Side-chain replacements in an antibody against a glyoxalase-family protein

The starting design is an antibody Fv that sits across helices, strands and loops of its target, a glyoxalase/fosfomycin resistance/dioxygenase domain-containing protein from Propionibacteriaceae. Every structure and outcome here is a computed prediction, untested by experiment.

Target sequence: MQTYLAPYVHYTTNCAAEAFAAYGKVFGAEPVILRGTDMPGGTPPGAEELVVHAQLKTDDFTLYGSDDCMGTQTPMQGFEVCIFADDTAQTRGWFEQLSADGAEVHVPLAEQPWGSVYGQFTDRFGLTWAFNLDTPGT

Starting design: VH: QVQLVQSGAEVKKPGASVKVSCKASGYTFTDSYMHWVRQAPGQGLEWMGRIDPDDGLTKYAPRLQDRVTMTRDTSTSTVYMELSSLRSEDTAVYYCARDDVLTDEEYWGQGTTVTVSS VL: DVVMTQSPLSLPVTLGQPASISCKSSQSDDDPNPDYAIHWFQQRPGQSPRRLIYKLSNRDSGVPDRFSGSGSGTDFTLKISRVEAEDVGVYYCMQNDDQLRTFGQGTRLEIK

Computed backbone of the complex, before any changes:
């Protein structure tokens, strides 16, 4: 196994299954969603229906997550996942779909003084995203 | 009750195309992926690809990606699999199968026989 | 590409006796996550396939408890504790890896 780094998100409202299903539709990838009942060692007490592990593996990145199975997590702060990509109809569409319906847009997707198109929002599941989009072939 | 009803048997000549339909009922069509799997006579199962009926995005098996196209029509709750440049090796039963990542439910269509002969 | 290798390819079994089907995946070192979870399918003569076991060991609804799945790494097993006449058919393992699905070649179970 090679060493790599990836975000692992804990959803304090226990919405990891819904979040990863939604992300899968946006990025065109099928998530893996494992519940307490899916664990080989049997069902952990109190976690039978909770998501103990989720993953979304796209052509470009991997995102991990879970429900708050121990009840000890706090809402995410001081953190975002940032997508750096070409400015295309597809990548703008990702911003639009993820920021729809119950998201809080902090920075509308727009051209910035440094030349990139940038936007930032917290999605309806509580994950903060940023997009930094550059003109293709610069 | 979930049902996947596929179109009828097809006989085709080499070089032609075939388009198989799969009509879904008993669930929200756009909530689940639809997979296509084929089985040549006397042989095993071969996954061909999948479509997300919500936005039409697809993933195809690498061996087939140059010849297969999957589409859907949300107004009729129907997915389609089209295979072009048919060869005798494409003679098979073609299945659609629903897979739901939230509920882990899976259902299969009845299969569609496609025969490619000269 | 992932290759799923089943053994045996033909499995004659006496009614009421146990049966065991092995499945090996060619890919274990490339992906440390649970994408290697195995699913098992049954195809009775003249019928569409049906899933028996998903995510290694979970039985689908209506699947008798004489069917069980197990394994780890690259080595997986479907067991039938007591074979019944209705179990005749072909059994396939399948691995969902990196958004691609790969079936094993199948094991034909027959009553001898």
């Amino acid at each position: 196994m090679q060493t790599y780094l990836a975000p692992y998100v804990h959803y304090t409202t226990n919405c990891a299954a819904e979040a990863f299903a939604a992300y899968g539709k946006v990025f065109g990838a099928e998530p893996v969603i494992l519940r307490g009942t899916d664990m080989p060692g049997g069902t952990p007490p109190g976690a039978e229906e909770l998501v103990v592990h989720a993953q979304l593996k796209t052509d470009d990145f991997t995102l991990y997550g879970s429900d708050d199975c121990m009840g000890t997590q706090t809402p995410m702060q001081g953190f975002e996942v940032c997508i750096f990509a070409d400015d295309t109809a597809q990548t703008r569409g990702w911003f639009e779909q993820l920021s729809a319906d119950g998201a809080e847009v902090h920075v509308p997707l727009a051209e910035q003084p440094w030349g990139s198109v940038y936007g930032q929002f917290t999605d309806r599941f509580g994950l903060t995203w940023a997009f930094n989009l550059d003109t293709p072939g610069t | 009750q979930v049902q996947l009803v596929q179109s009828g048997a097809e006989v085709k000549k080499p070089g032609a195309s075939v388009k198989v339909s799969c009509k879904a009922s008993g669930y929200t069509f756009t909530d689940s992926y639809m997979h296509w799997v084929r089985q040549a006579p006397g042989q095993g199962l071969e996954w061909m690809g999948r479509i997300d009926p919500d936005d039409g995005l697809t993933k195809y098996a690498p061996r087939l990606q140059d010849r297969v196209t999957m589409t859907r029509d949300t107004s009729t709750s129907t997915v389609y699999m089209e295979l072009s440049s048919l060869r005798s090796e494409d003679t098979a039963v073609y299945y659609c199968a629903r897979d739901d990542v939230l509920t882990d439910e899976e259902y299969w269509g009845q299969g569609t026989t496609v025969t490619v002969s000269s | 590409d992932v290759v799923m290798t089943q053994s045996p390819l033909s499995l004659p079994v006496t009614l009421g006796q146990p049966a065991s089907i092995s499945c090996k995946s060619s890919q274990s070192d490339d992906d440390p996550n649970p994408d290697y979870a195995i699913h098992w399918f049954q195809q009775r003569p003249g019928q569409s396939p049906r899933r028996l076991i998903y995510k290694l060991s979970n039985r689908d609804s209506g699947v008798p408890d004489r069917f069980s799945g197990s394994g780890s790494g690259t080595d997986f097993t479907l067991k039938i504790s007591r074979v019944e006449a209705e179990d005749v058919g072909v059994y396939y393992c399948m691995q969902n890896d990196d958004q691609l699905r790969t079936f094993g070649q199948g094991t034909r179970l027959e009553i001898k």

Numbering runs sequentially along each chain rather than by an antibody scheme. Binder residues are marked heavy or light, and unmarked residues belong to the target.

The heavy chain forms salt bridges from heavy D52 to target K25 and from heavy K59 to target D59. The light chain pairs light D31 with target K57, light K55 with target D38, and light R101 with target E30. This design is the first running best, and each candidate is made from the running best and compared with it.

Heavy Y33 hydrogen-bonds to the backbone of target A29 and rests against E30. In which direction does heavy Y33G push predicted binding? Sharply downward. The candidate cannot be placed reliably on the target. Glycine has neither the ring nor the hydroxyl, so the loss of both packing and a hydrogen bond is the likely cause.

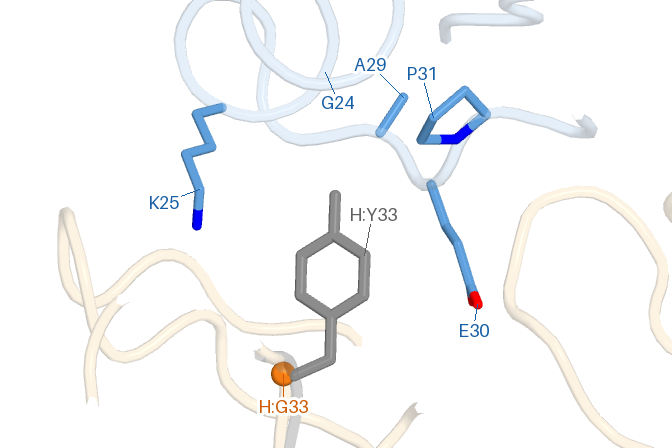
Heavy Y33G near target A29, E30 and P31, with the old side chain gray, the new one orange and target residues blue. Dashes in these pictures mark polar contacts in a single prediction; the text follows the consensus of the predictions, so the two can differ.

Heavy L102 lies against target A17 and A21 and makes a backbone hydrogen bond with R35, while light N96 grazes E30. Is heavy L102I/light N96E expected to keep, gain or lose binding? It is likely to lose a great deal. No dependable complex emerges. An acid beside target E30 could be repelled, and isoleucine could fit the helix poorly, but this candidate cannot separate the two effects.

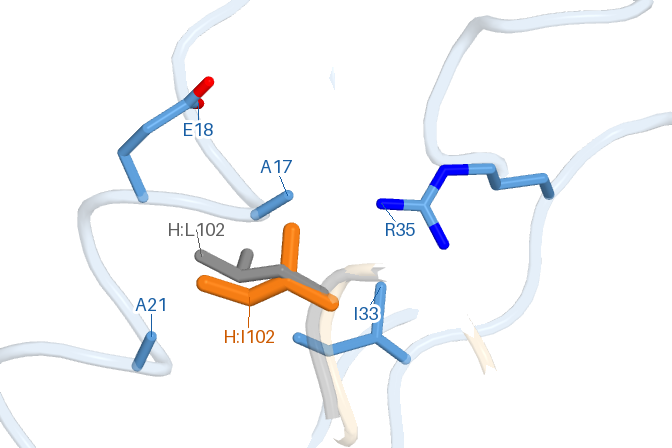
Heavy L102I near target A17, A21 and R35.

Light N96D changes only the asparagine that grazes target E30. Does it lose or gain predicted affinity relative to the running best? It loses heavily, and its position on the target is uncertain. Aspartate is about the size of asparagine, which points to charge repulsion from E30. The same repulsion could explain the preceding candidate.

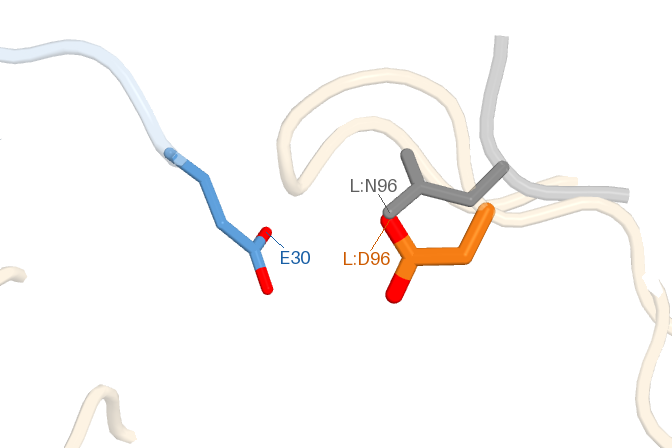
Light N96D beside target E30.

Heavy D31 has only a glancing contact with target K25. Which way does heavy D31N move modelled binding? Nowhere much, so the running best stands. The asparagine is just as peripheral, suggesting that the charge here matters little. Elsewhere, light N58 comes to rest against target D38.

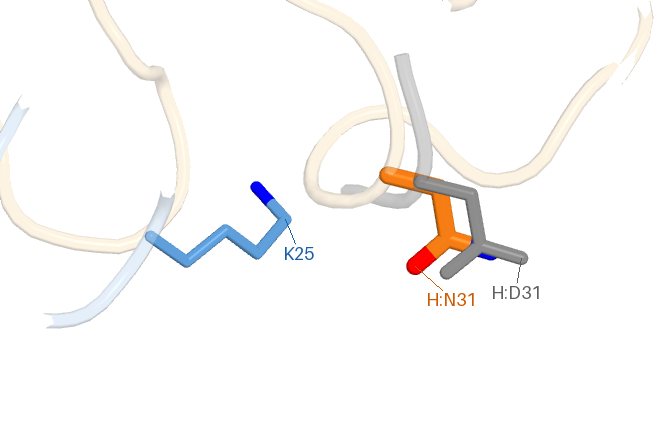
Heavy D31N beside target K25.

Heavy R50 donates a hydrogen bond to the backbone of target G28. Should heavy R50I be expected to keep, gain or lose binding? A large loss is predicted, with no trustworthy arrangement of the complex. Isoleucine cannot make that bond, but its branching close to the backbone may also fit badly, so the result does not prove that arginine is required.

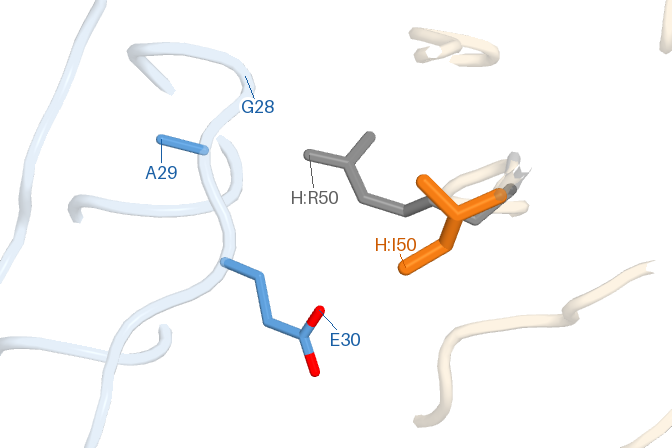
Heavy R50I near target G28, A29 and E30.

Heavy T30 makes a backbone hydrogen bond with target K25. Does heavy T30D lose or gain computed affinity? Neither to any clear degree, and it is not kept. The aspartate has no lasting contact with the target. Heavy D54 settles against K25 while heavy V101 loses its packing with E30, changes that may roughly cancel.

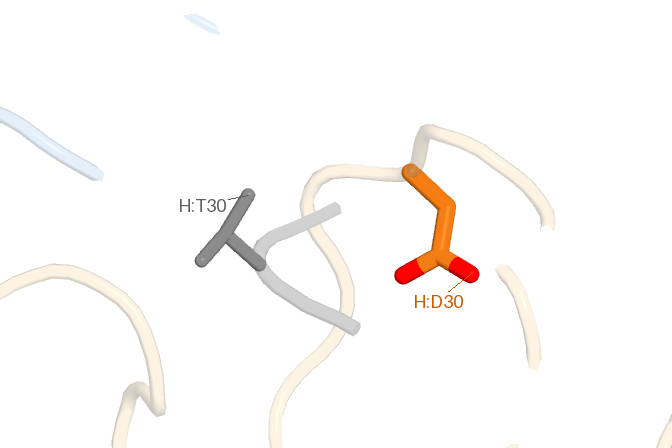
The site of heavy T30D, with no target residue near enough to be drawn.

Light P32 brushes target M1 and Y4. In which direction does light P32Y push predicted binding? It stays about where it is, and proline remains. The tyrosine lies against target H53 and Y64, heavy Y33 adds a hydrogen bond to the backbone of G24, and heavy V101 reaches A21. The contacts do not explain why these additions bring no benefit.

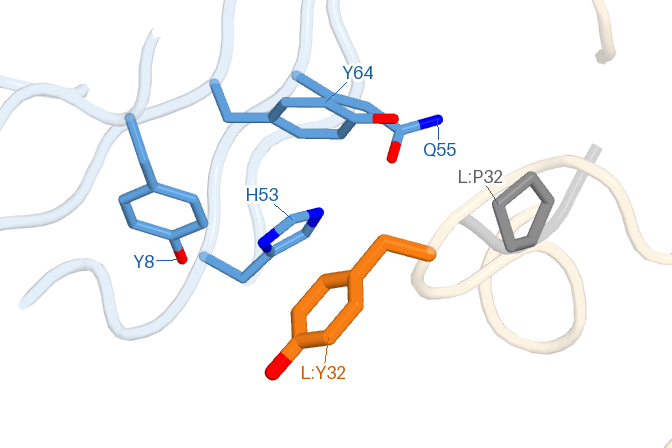
Light P32Y among target Y8, H53, Q55 and Y64.

Light N33 touches target Q55 and hydrogen-bonds to it. Is light N33Y expected to keep, gain or lose binding? It is likely to gain, and it becomes the running best. The ring nestles against target L34, M39 and H53. Nearby, light D31 gains packing with Q55 and a hydrogen bond to Y64, and light P32 meets H53. Covering this largely nonpolar patch, with the neighboring residues better seated, probably outweighs the lost hydrogen bond.

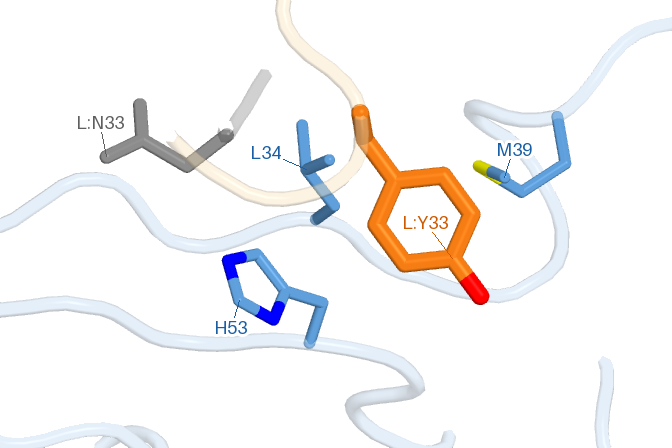
Light N33Y near target L34, M39 and H53.

Light P32 now rests on target H53 and Y64. Light K55 hydrogen-bonds to the backbone of I33, contacts L34 and forms a salt bridge with D38, though it is also near the positive R35. Does light P32I/K55L lose or gain predicted affinity? It loses by a wide margin and is set aside, with no reliable complex to inspect. Leucine cannot supply the lysine's polar bonds, a plausible cause, but removing proline could also unsettle its loop.

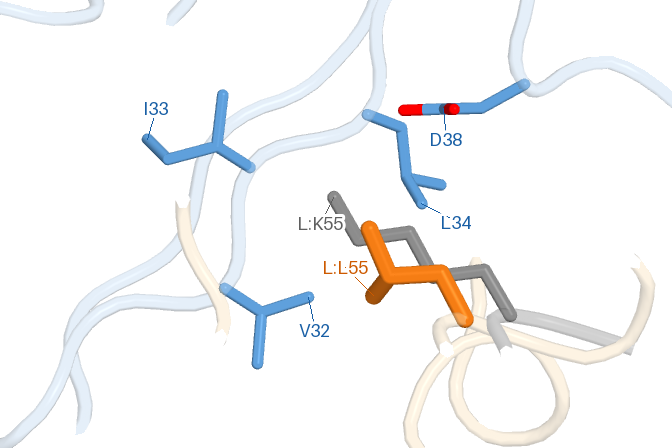
Light K55L near target I33, L34 and D38.

Heavy D99 sits close to the like-charged target E30, and light D98 forms a salt bridge with K57. Which way does heavy D99H/light D98S move modelled binding? Upward, and both replacements join the running best. Heavy H99 hydrogen-bonds to E30, while light S98 hydrogen-bonds to Q55 and leans on K57. Heavy H35 also gains a hydrogen bond to E30, heavy R50 gains packing with E30, and heavy Y33 with A29. Light Y36 lets go of P40, and light Q99 loses its A29 contact and its bond to the K57 backbone. Relief of repulsion at E30 is a reasonable explanation, although neither replacement is tested alone.

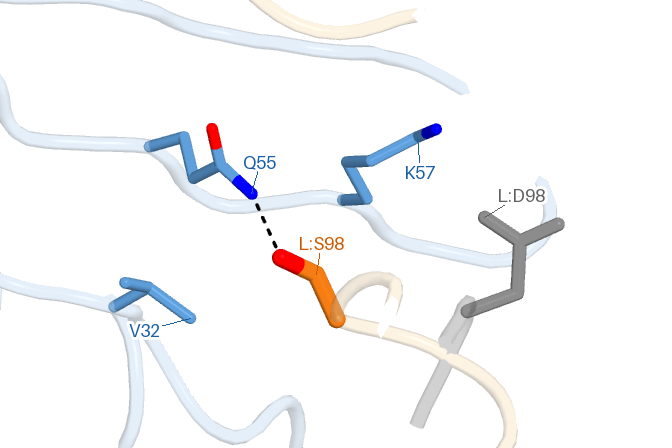
Light D98S near target V32, Q55 and K57.

Light S57 only skims target P40. Is light S57V expected to keep, gain or lose binding? It is likely to keep about the same binding, and serine stays. Valine makes fuller contact with the proline ring, but this small nonpolar contact seems too peripheral to matter.

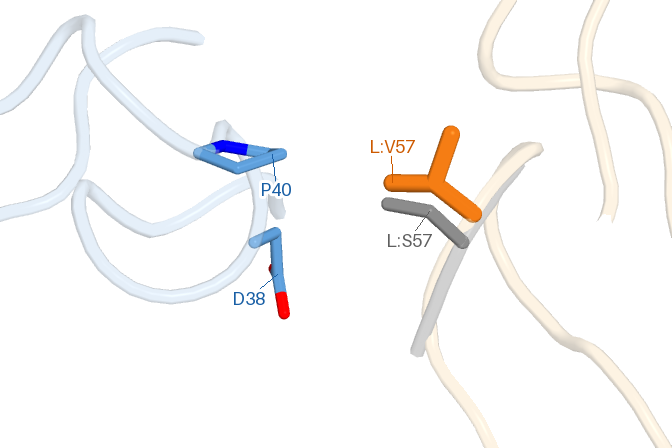
Light S57V near target D38 and P40.

In the running best, light Y33 covers target L34, M39, V52 and H53. Does light Y33D lose or gain computed affinity? It loses a great deal, so tyrosine stays. The aspartate instead touches Y64 and hydrogen-bonds to it, while light D31 loses its bonds to Q55 and Y64. New contacts from light P32 to Y4, light S98 to the E30 backbone and light Q99 to T58 do not compensate. As with the original asparagine, a short polar side chain appears to serve this patch less well than a ring.

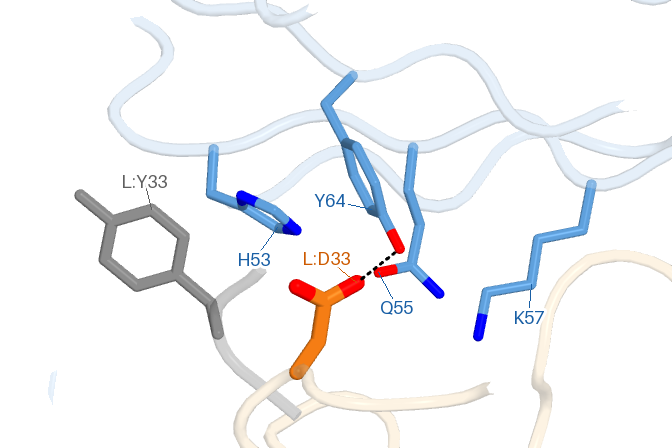
Light Y33D near target H53, Q55, K57 and Y64.

Heavy D55 is in faint contact with target K25, V26 and G28. In which direction does heavy D55T push predicted binding? Upward, and the replacement is carried forward. Threonine fits against K25, and the neighboring heavy D54 gains a salt bridge to that lysine, although light R101 loses its bridge to E30. Thinning a cluster of acids may let heavy D54 pair with the lysine's charge while threonine covers its hydrocarbon stem.

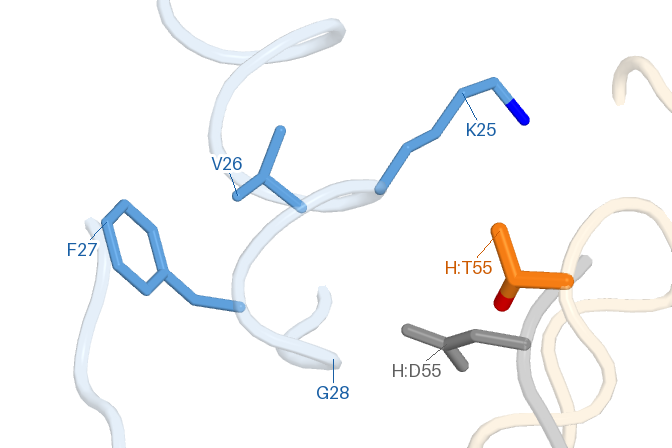
Heavy D55T near target K25, V26, F27 and G28.

Heavy R50 now lies against target A29 and E30 as well as bonding to the G28 backbone, and heavy L102 touches A17. Should heavy R50L/L102Y be expected to keep, gain or lose binding? It is likely to keep roughly the same binding, and the running best is unchanged. Heavy L50 scarcely reaches E30, heavy Y102 spreads over A17, E18 and A21, and light R101 regains its salt bridge to E30. These gains may offset the missing arginine, or leucine may fit where isoleucine does not. The surrounding design also differs from the one in which isoleucine is tested.

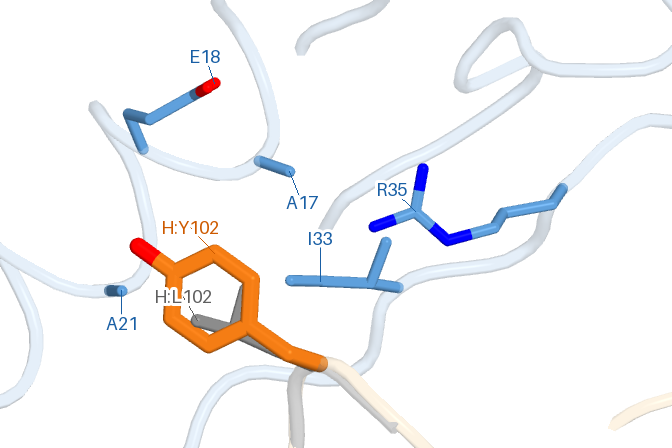
Heavy L102Y near target A17, E18 and A21.

Light D97 makes only marginal contact with target Q55 and K57. Does light D97Q lose or gain predicted affinity? There is no clear gain or loss, and it is not adopted. The glutamine finds no steady partner. Light Q99 shifts its hydrogen bond from the backbone of T58 to that of K57 and touches A29 again, while light S98 loses its bond to Q55 and heavy R50 its packing with E30. These exchanges seem roughly to balance.

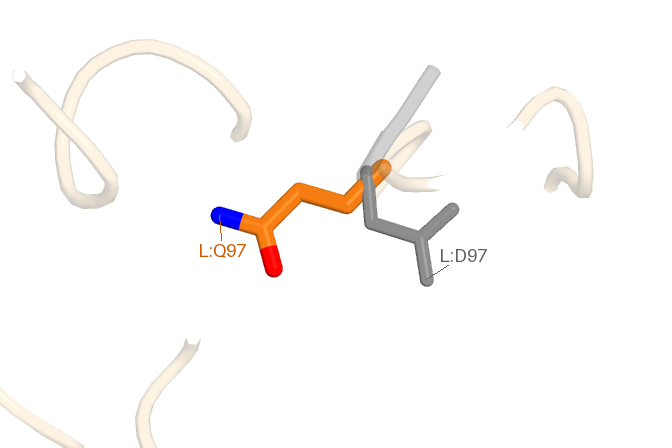
The site of light D97Q, with no target residue near enough to be drawn.

The best design overall carries heavy D55T/D99H and light N33Y/D98S. It is predicted to bind far better than the starting design, and its interface is modelled with confidence.

Final design: VH: QVQLVQSGAEVKKPGASVKVSCKASGYTFTDSYMHWVRQAPGQGLEWMGRIDPDTGLTKYAPRLQDRVTMTRDTSTSTVYMELSSLRSEDTAVYYCARHDVLTDEEYWGQGTTVTVSS VL: DVVMTQSPLSLPVTLGQPASISCKSSQSDDDPYPDYAIHWFQQRPGQSPRRLIYKLSNRDSGVPDRFSGSGSGTDFTLKISRVEAEDVGVYYCMQNDSQLRTFGQGTRLEIK

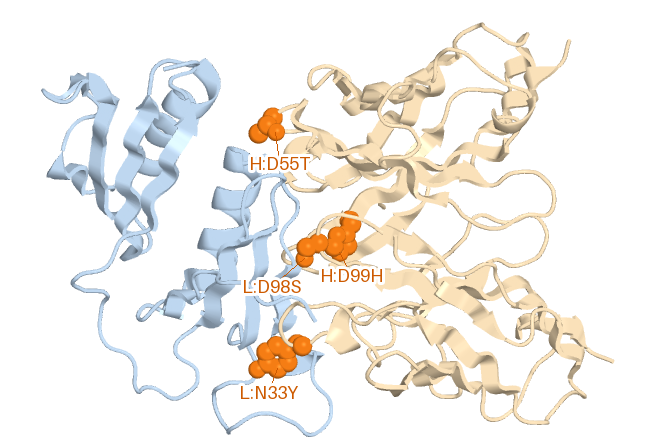
The whole final complex, with the target pale blue, the binder pale orange and side chains that differ from the start as orange spheres.

On the light chain, the predictions favor an aromatic ring at position 33 to cover target L34, M39, V52 and H53, rather than asparagine or, especially, aspartate. Polar partners surround this patch: light D31 engages target Q55, K57 and Y64, light S98 bonds to Q55, and light K55 pairs with D38 and the I33 backbone. That lysine seems worth keeping, though it is only replaced together with light P32.

On the heavy chain, the predictions favor keeping tyrosine at position 33 against target A29 to P31, and offering target E30 hydrogen-bond partners such as heavy H35 and H99, the latter tested only alongside light S98. Target K25 is best served by acids at heavy 52 and 54 with a neutral threonine at heavy 55. Heavy R50 suits the G28 backbone, although leucine is tolerated there in company with heavy Y102.

The predictions disfavor an acid at light 96 beside target E30, glycine at heavy 33 and isoleucine at heavy 50. The single replacements tried at heavy 30 and 31 and at light 32, 57 and 97 change little, even when they add contacts. What this target appears to reward is a covered nonpolar patch and compatible partners for the charges on its K25, E30, D38 and K57.